Review of an antibody Fv against acylphosphatase

Target, acylphosphatase from Neoptera: MGIPDIRHLISVEFEVFGHVQGCYFTKYTRDLCKKAGITGWVKNSKQGTIVGKMQGPKEEVDKMIDWLSTKGSPGCQIEKCDLRNMGTLNRLDYKTFDIRF

Starting Fv: VH: QVQLVQSGAEVKKPGASVKVSCKASGYTFLDYQLHWVRQAPGQGLEWMGNILPKYDQTNYAEKFKNRVTMTRDTSISTAYMELSRLRSDDTAVYYCARLNPNEDERYWGQGTLVTVSS VL: DIVMTQSPLSLPVTPGEPASISCRSSQNLSELWENSNLEWYLQKPGQSPQLLIYKTSNRGSGVPDRFSGSGSGTDFTLKISRVEAEDVGVYYCFQAQRTPRTFGQGTKVEIK

Predicted complex (target, then binder):
Amino acid sequence: MGIPDIRHLISVEFEVFGHVQGCYFTKYTRDLCKKAGITGWVKNSKQGTIVGKMQGPKEEVDKMIDWLSTKGSPGCQIEKCDLRNMGTLNRLDYKTFDIRF
Amino acid sequence: QVQLVQSGAEVKKPGASVKVSCKASGYTFLDYQLHWVRQAPGQGLEWMGNILPKYDQTNYAEKFKNRVTMTRDTSISTAYMELSRLRSDDTAVYYCARLNPNEDERYWGQGTLVTVSS
Amino acid sequence: DIVMTQSPLSLPVTPGEPASISCRSSQNLSELWENSNLEWYLQKPGQSPQLLIYKTSNRGSGVPDRFSGSGSGTDFTLKISRVEAEDVGVYYCFQAQRTPRTFGQGTKVEIK
């Protein structure tokens, strides 16, 4: 089999609206991203949203967008997930996935 | 080889609407946001809004929010910007652009002149 | 909305001399502890804008090294170490950090 023509790394910034703070949303996001090989960061915003940035394999980023948009952590209620600056990149800007404050 | 090809120039009367198309080729249309930027004659660049085709997600500058609609047809890799209730100060060149901040290139359509005159 | 303010708005230059353009944002663009998505574009007469600088200080593809960008927070600068005749046009700063994205009002650079 040939090597997949992949290095399709996607970068995207996100903001999750709803009742999404105080339910371990940032911890779940970090843990899922780490397992998926996604780097970046997530934090609670002053506006009551969850904000962050993900960089990683296209398929894994797409799965995380679905989770951020529809499921989230147990006990949260997601109203919407806004995405910003989605596009490919040549190399990851981060070494891991961190919760920021 | 990335190309953004826009529809041709249009002349409109005040009160009408215009719909400008932007056909993308040479890349995966769903993976990038497309932006619309206009420039009135002799004036600066003005960001109007964007669309993320994969999720049909739009963001509009407040100035245009009540008059602009950005759409896409993913089957033909084409984005559209429709501006309604045109007035003379909407006379401008309208650009579509792929403005991914994580890469070292940007891609602009050739621009579409929309002239609004009585 | 984040207002981007450029200074000067008109910049007559002599070829071979340095030039500098300032861009100030109404809000801090570095809240994300990283280089801000602050860009510089050159629009030559009759052309679409072309990228010069992205992420504050990275040169776009094919951009000569006489162009450099710097800054953080609310203050950003584009420098041209030695202006050439081909550098005439209107320079715009652009923030891609927040929605809506916003341009500065432009700085017209021309040979005096």

The site centred on the target strand and loop from Asp82 to Thr88, which all three heavy CDRs and light CDR3 contacted. Heavy CDR1 and CDR2 also reached helical Lys58, Asp62 and Ile65, while light CDR1 met Tyr94 and Arg100. Numbering is sequential along each chain; binder residues are marked heavy or light, and unmarked residues are the target's. All structures and binding effects here came from computation, not measurement.

Round 1 flagged light p.Glu34Asp as probably neutral for predicted affinity. The shorter acid kept the hydrogen bond to Tyr94 but exchanged packing against it for a bond to Trp41 and a salt bridge with Lys53, apparently an even trade. The starting Fv remained the working design.

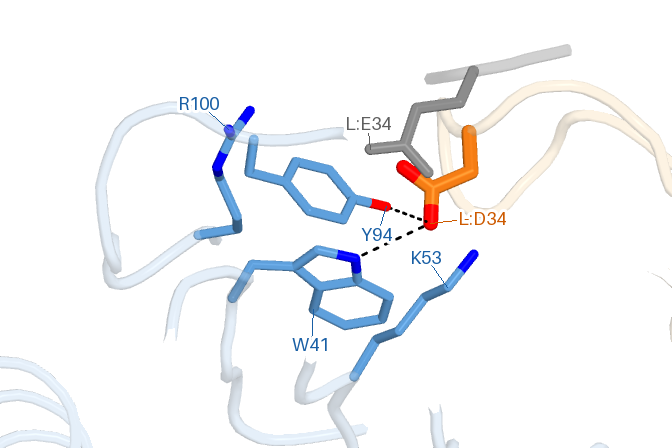
Light p.Glu34Asp with Trp41, Lys53, Tyr94 and Arg100, showing the old side chain in gray, the new in orange and target residues in blue. Here and below, any dashes link polar atoms that lie close in one sampled model; the text goes by what most predictions agree on, which may be fewer bonds.

With heavy p.Lys54His + light p.Trp33Ala + light p.Asn37Ser in round 2, the binder was predicted to bind far less avidly. Heavy Lys54's salt bridge to Asp62 disappeared, as did light Trp33's packing against Arg100 and light Asn37's glancing contact with Glu13 and Asn85. Losing a charge pair and an aromatic surface probably hurt, though the changes were not separated.

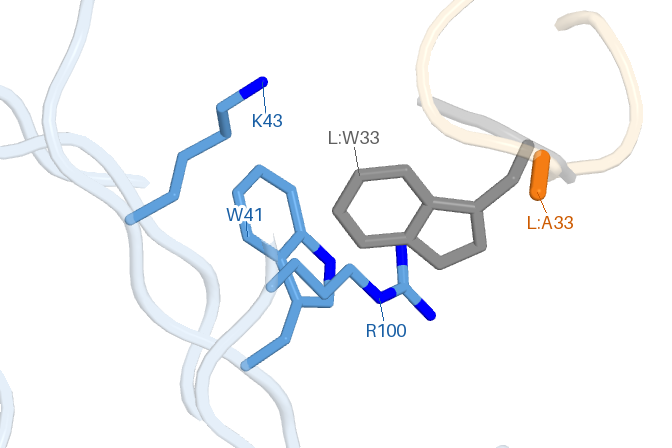
Light p.Trp33Ala with target Trp41, Lys43 and Arg100.

The light p.Leu32Pro variant of round 3 was expected to keep the working design's affinity. Leucine had only grazed Arg100 and proline made no lasting contact, so little seemed at stake in this pose.

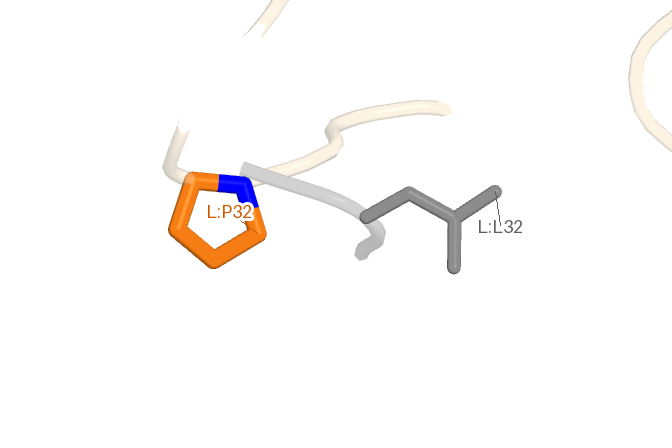
Light p.Leu32Pro, with the old binder overlaid on the new pose and no target residue near enough to draw.

Applied to the working design in round 4, light p.Thr99Tyr disfavored predicted binding. The ring rested against Arg84, which the CDR3 threonine had scarcely reached, but light Trp33 lost its packing on Arg100. The added bulk may have unsettled the neighbouring loop.

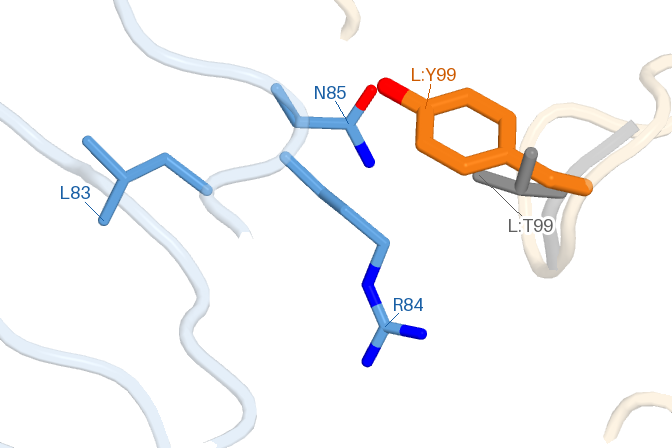
Light p.Thr99Tyr with target Leu83, Arg84 and Asn85.

In round 5, heavy p.Tyr32Asn + heavy p.Gln57Tyr + heavy p.Pro101Ser gave a weaker predicted binder than the working design. Heavy Asn32 still hydrogen-bonded to Thr88 but no longer packed against it. Heavy Tyr57 bonded to Asp82 instead of the Leu83 backbone, and heavy Ser101 replaced packing on Asn85 with a bond from its own backbone. The new polar contacts apparently did not repay the losses.

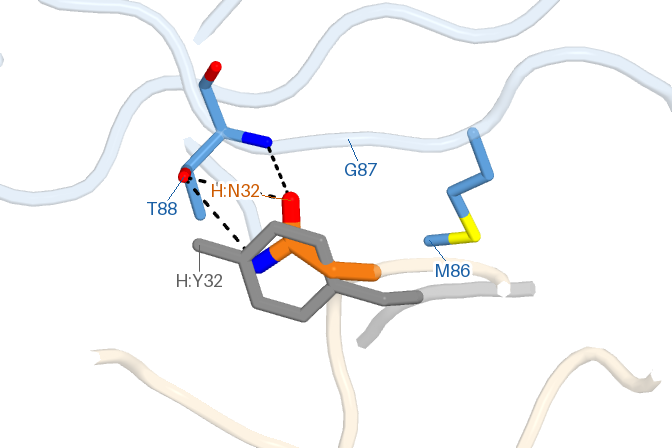
Heavy p.Tyr32Asn with target Met86, Gly87 and Thr88.

Round 6 flagged heavy p.Gln33Thr for a large predicted affinity loss. This CDR1 glutamine had lain against Arg84 and hydrogen-bonded to the backbone of Asn85 and Met86. Threonine held only Met86, suggesting that its short, branched side chain could not reach across this stretch.

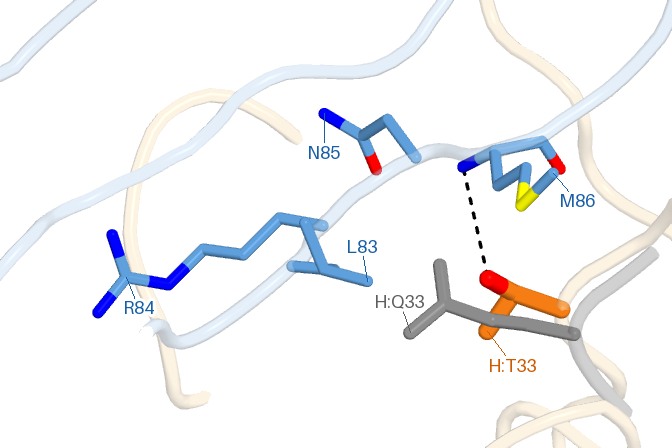
Heavy p.Gln33Thr with target Leu83 through Met86.

With light p.Trp33Tyr in round 7, the binder was expected to bind much as before. Tyrosine merely brushed Arg100, where tryptophan had packed, so that packing alone seemed to be worth little.

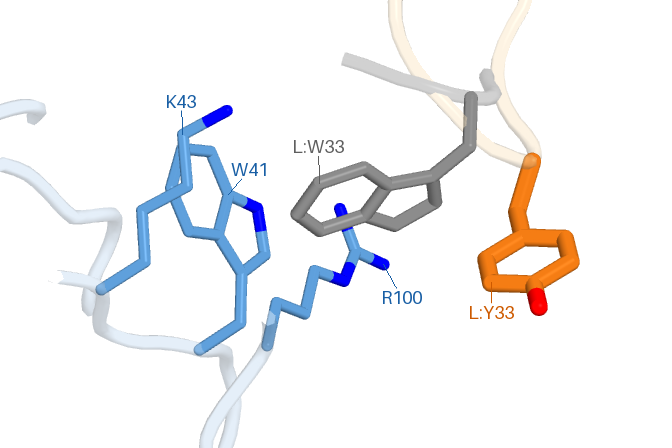
Light p.Trp33Tyr with target Trp41, Lys43 and Arg100.

Round 8's heavy p.Leu52Arg + heavy p.Gln57Phe + light p.Glu34Asn variant was predicted to lose affinity. Heavy Leu52 had covered Leu83 and Met86; arginine kept Leu83 and bonded to Ser69 and the Cys81 backbone. Heavy Phe57, whose side chain cannot hydrogen-bond, left Leu83 for Ser69, Lys80 and Cys81, while light Asn34 let go of Tyr94. The whole pose shifted, obscuring each change's contribution.

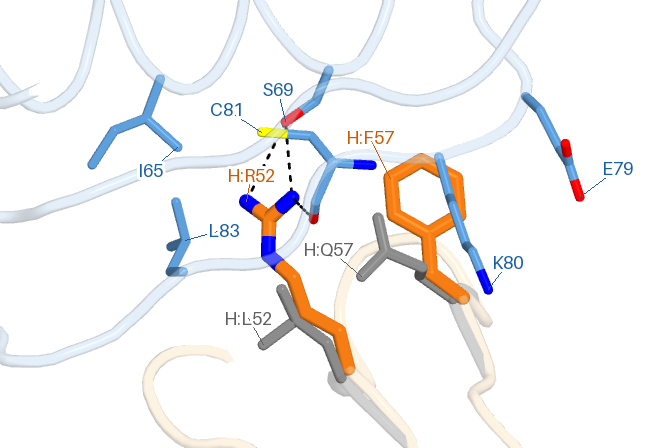
Heavy p.Leu52Arg + heavy p.Gln57Phe with target Ser69, Lys80, Cys81 and Leu83, the old binder overlaid on the new pose.

Applied in round 9 to the working design, still the starting Fv, heavy p.Asn102Pro was computed to be binding-neutral. This CDR3 position gave up a hydrogen bond to Ser11 and just skimmed Asn85. Contacts rearranged elsewhere, including a new bond from heavy Tyr32 to the Thr88 backbone, and may have compensated.

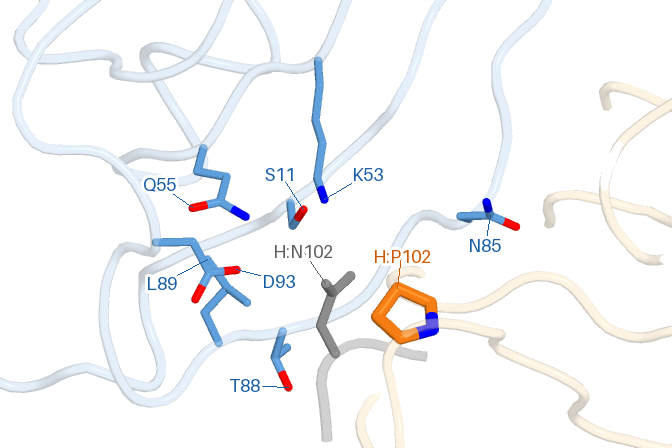
Heavy p.Asn102Pro with target Ser11, Lys53, Asn85 and Thr88.

Set against the working design, round 10's heavy p.Gln33Asp variant was a stronger predicted binder and took its place. Aspartate gave up the Arg84 packing but, unlike threonine, kept the bonds to the Asn85 and Met86 backbone. A compact carboxylate is a good acceptor for backbone amides and may have seated the loops better. Heavy Tyr32 gained a bond to the Thr88 backbone, and heavy Asn100 moved from that backbone to Asn85's.

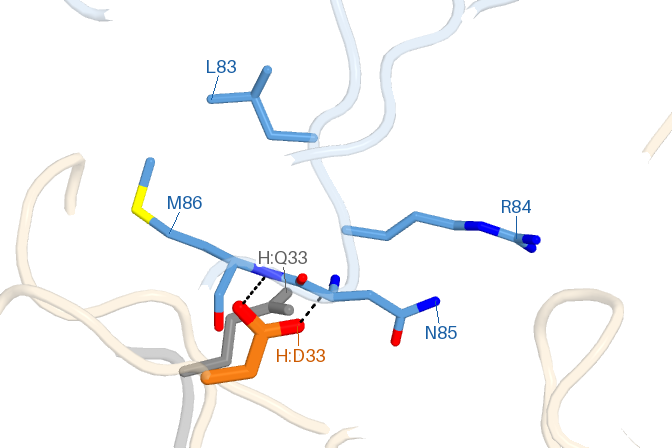
Heavy p.Gln33Asp with target Leu83 through Met86.

Round 11 flagged light p.Ala96Ser as making no clear difference to predicted affinity, and it was not kept. Alanine had only marginal contact with Arg84 and Asn85, and the added hydroxyl found no steady target partner.

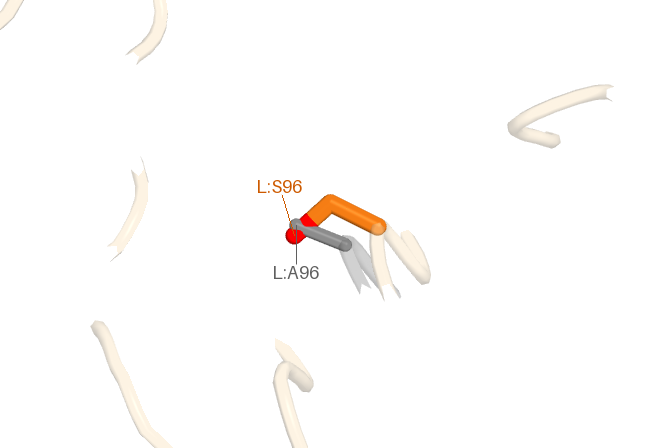
Light p.Ala96Ser, with no target residue near enough to draw.

With heavy p.Asn102Pro in round 12, now alongside heavy Asp33, the binder was predicted to bind far less avidly. The asparagine itself had only faint contact with Glu13, Lys53 and Asn85. However, heavy Asn100 lost its new bond to the Asn85 backbone, and light Glu34 lost a salt bridge it had acquired with Lys53. Proline's rigidity, tolerated in round 9, may have conflicted with the rearranged interface.

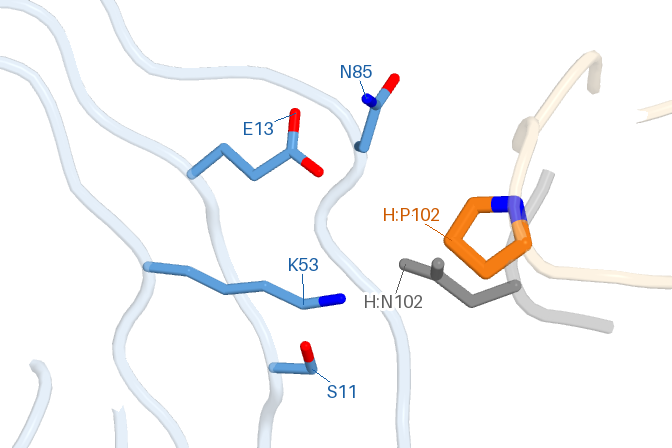
Heavy p.Asn102Pro with target Ser11, Glu13, Lys53 and Asn85.

The heavy p.Asp33Glu + heavy p.Leu52Gln + light p.Leu32Val variant of round 13 was expected to lose affinity. Heavy Glu33 preserved the bonds to Asn85 and Met86, but its CDR1 neighbours lost backbone bonds to Gly87 and Thr88, perhaps displaced by the longer acid. Heavy Gln52 dropped the Leu83 packing, and light Val32 lost the contacts leucine by then made with Lys43, Ser45 and Val51. Any of these could have contributed.

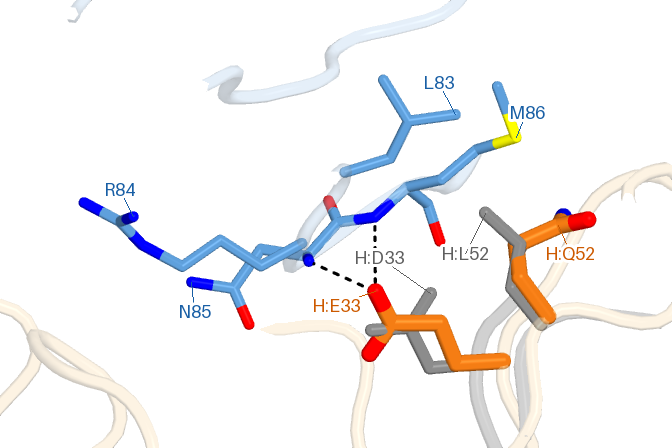
Heavy p.Asp33Glu + heavy p.Leu52Gln with target Leu83 through Met86.

Applied in round 14, heavy p.Asp33Leu + light p.Leu32Ala + light p.Glu34Trp strongly disfavored predicted binding. The variant could not be placed reliably, so no new contacts explain the result. Chemically, leucine could not reproduce heavy Asp33's side-chain hydrogen bonding, nor tryptophan the salt bridges from light Glu34 to Lys53 and Arg100.

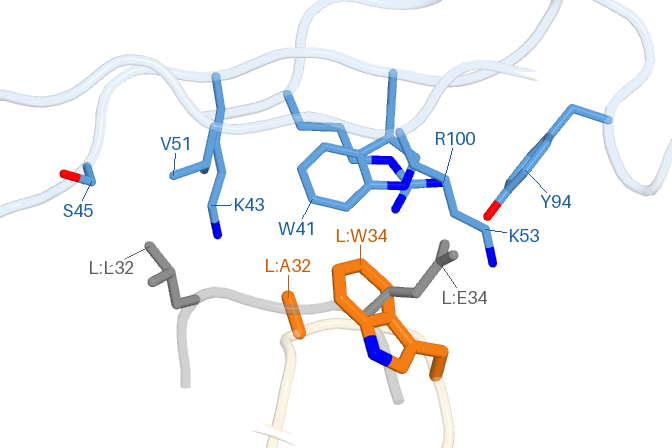
Light p.Leu32Ala + light p.Glu34Trp with target Trp41, Lys43, Val51, Lys53, Tyr94 and Arg100, the variant overlaid on the earlier design's pose.

In round 15, heavy p.Tyr32Trp + heavy p.Gln57Lys + heavy p.Asn100Thr gave a much weaker predicted binder than the working design. Heavy Trp32 kept Gly87 but lost Thr88, heavy Lys57 bonded to the backbone of Cys81 instead of Leu83, and heavy Thr100 merely rested on Asn85, where asparagine had bonded to the Asn85 and Met86 backbone. Together they probably removed too much hydrogen bonding along the central segment.

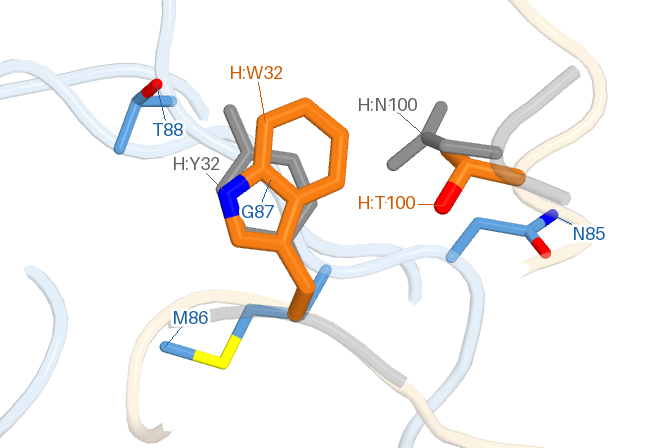
Heavy p.Tyr32Trp + heavy p.Asn100Thr with target Asn85 through Thr88.

Round 16 flagged heavy p.Asp31Val + light p.Ala96Ser + light p.Gln97Glu for a predicted affinity gain, and all three were kept. Heavy Val31 gave up the Lys58 salt bridge and Thr88 packing, retained Ile10 and the backbone bond to Gly87, and added hydrophobic contact with Met86. Light Ser96 gained a bond from its backbone to Arg84, while light Glu97 kept glutamine's and placed a negative charge near that arginine. Serine alone had been neutral, which suggests that the other changes or the combination mattered.

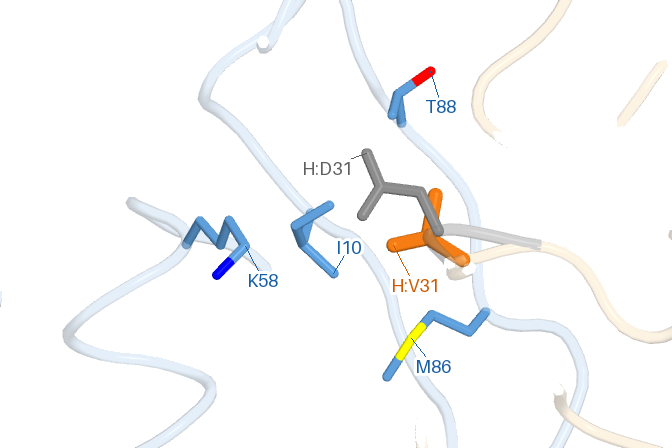
Heavy p.Asp31Val with target Ile10, Lys58, Met86 and Thr88.

The best design overall carried heavy p.Asp31Val + heavy p.Gln33Asp + light p.Ala96Ser + light p.Gln97Glu. It was predicted to bind far better than the start, with a confidently modelled interface.

Final Fv: VH: QVQLVQSGAEVKKPGASVKVSCKASGYTFLVYDLHWVRQAPGQGLEWMGNILPKYDQTNYAEKFKNRVTMTRDTSISTAYMELSRLRSDDTAVYYCARLNPNEDERYWGQGTLVTVSS VL: DIVMTQSPLSLPVTPGEPASISCRSSQNLSELWENSNLEWYLQKPGQSPQLLIYKTSNRGSGVPDRFSGSGSGTDFTLKISRVEAEDVGVYYCFQSERTPRTFGQGTKVEIK

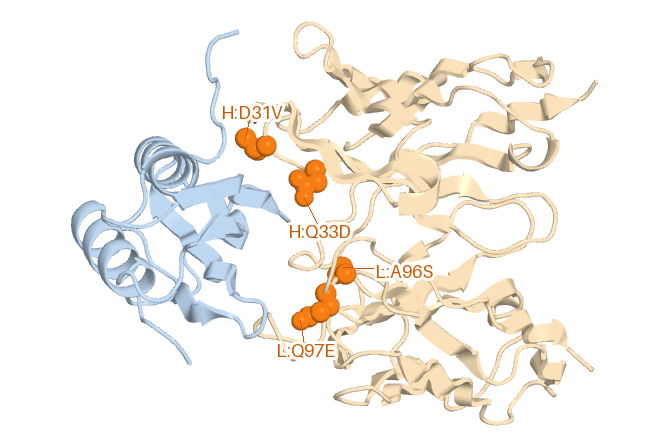
The final complex, with the target pale blue, the binder pale orange and side chains that differ from the start as orange spheres.

The predictions favored a binder that hydrogen-bonds along the target backbone from Leu83 to Thr88. Aspartate at heavy 33 had the clearest support; heavy Tyr32, heavy Gln57 and heavy Asn100 completed the network, though they were changed only in combinations. Nonpolar surface from heavy Val31, heavy Leu52 and heavy Tyr55 covered Ile10, Ile65, Leu83 and Met86. Complementary charges flanked this centre: heavy Lys54 at Asp62, light Glu34 at Lys53 and Arg100, and possibly light Glu97 near Arg84. Light Leu32 and light Trp33 added packing around Val51.

The predictions argued against threonine at heavy 33, tyrosine at light 99, and proline at heavy 102 once heavy Asp33 was present. They also disfavored combinations that put polar residues at heavy 52 or gave up heavy Gln57's bond to the Leu83 backbone, even when new contacts appeared in exchange.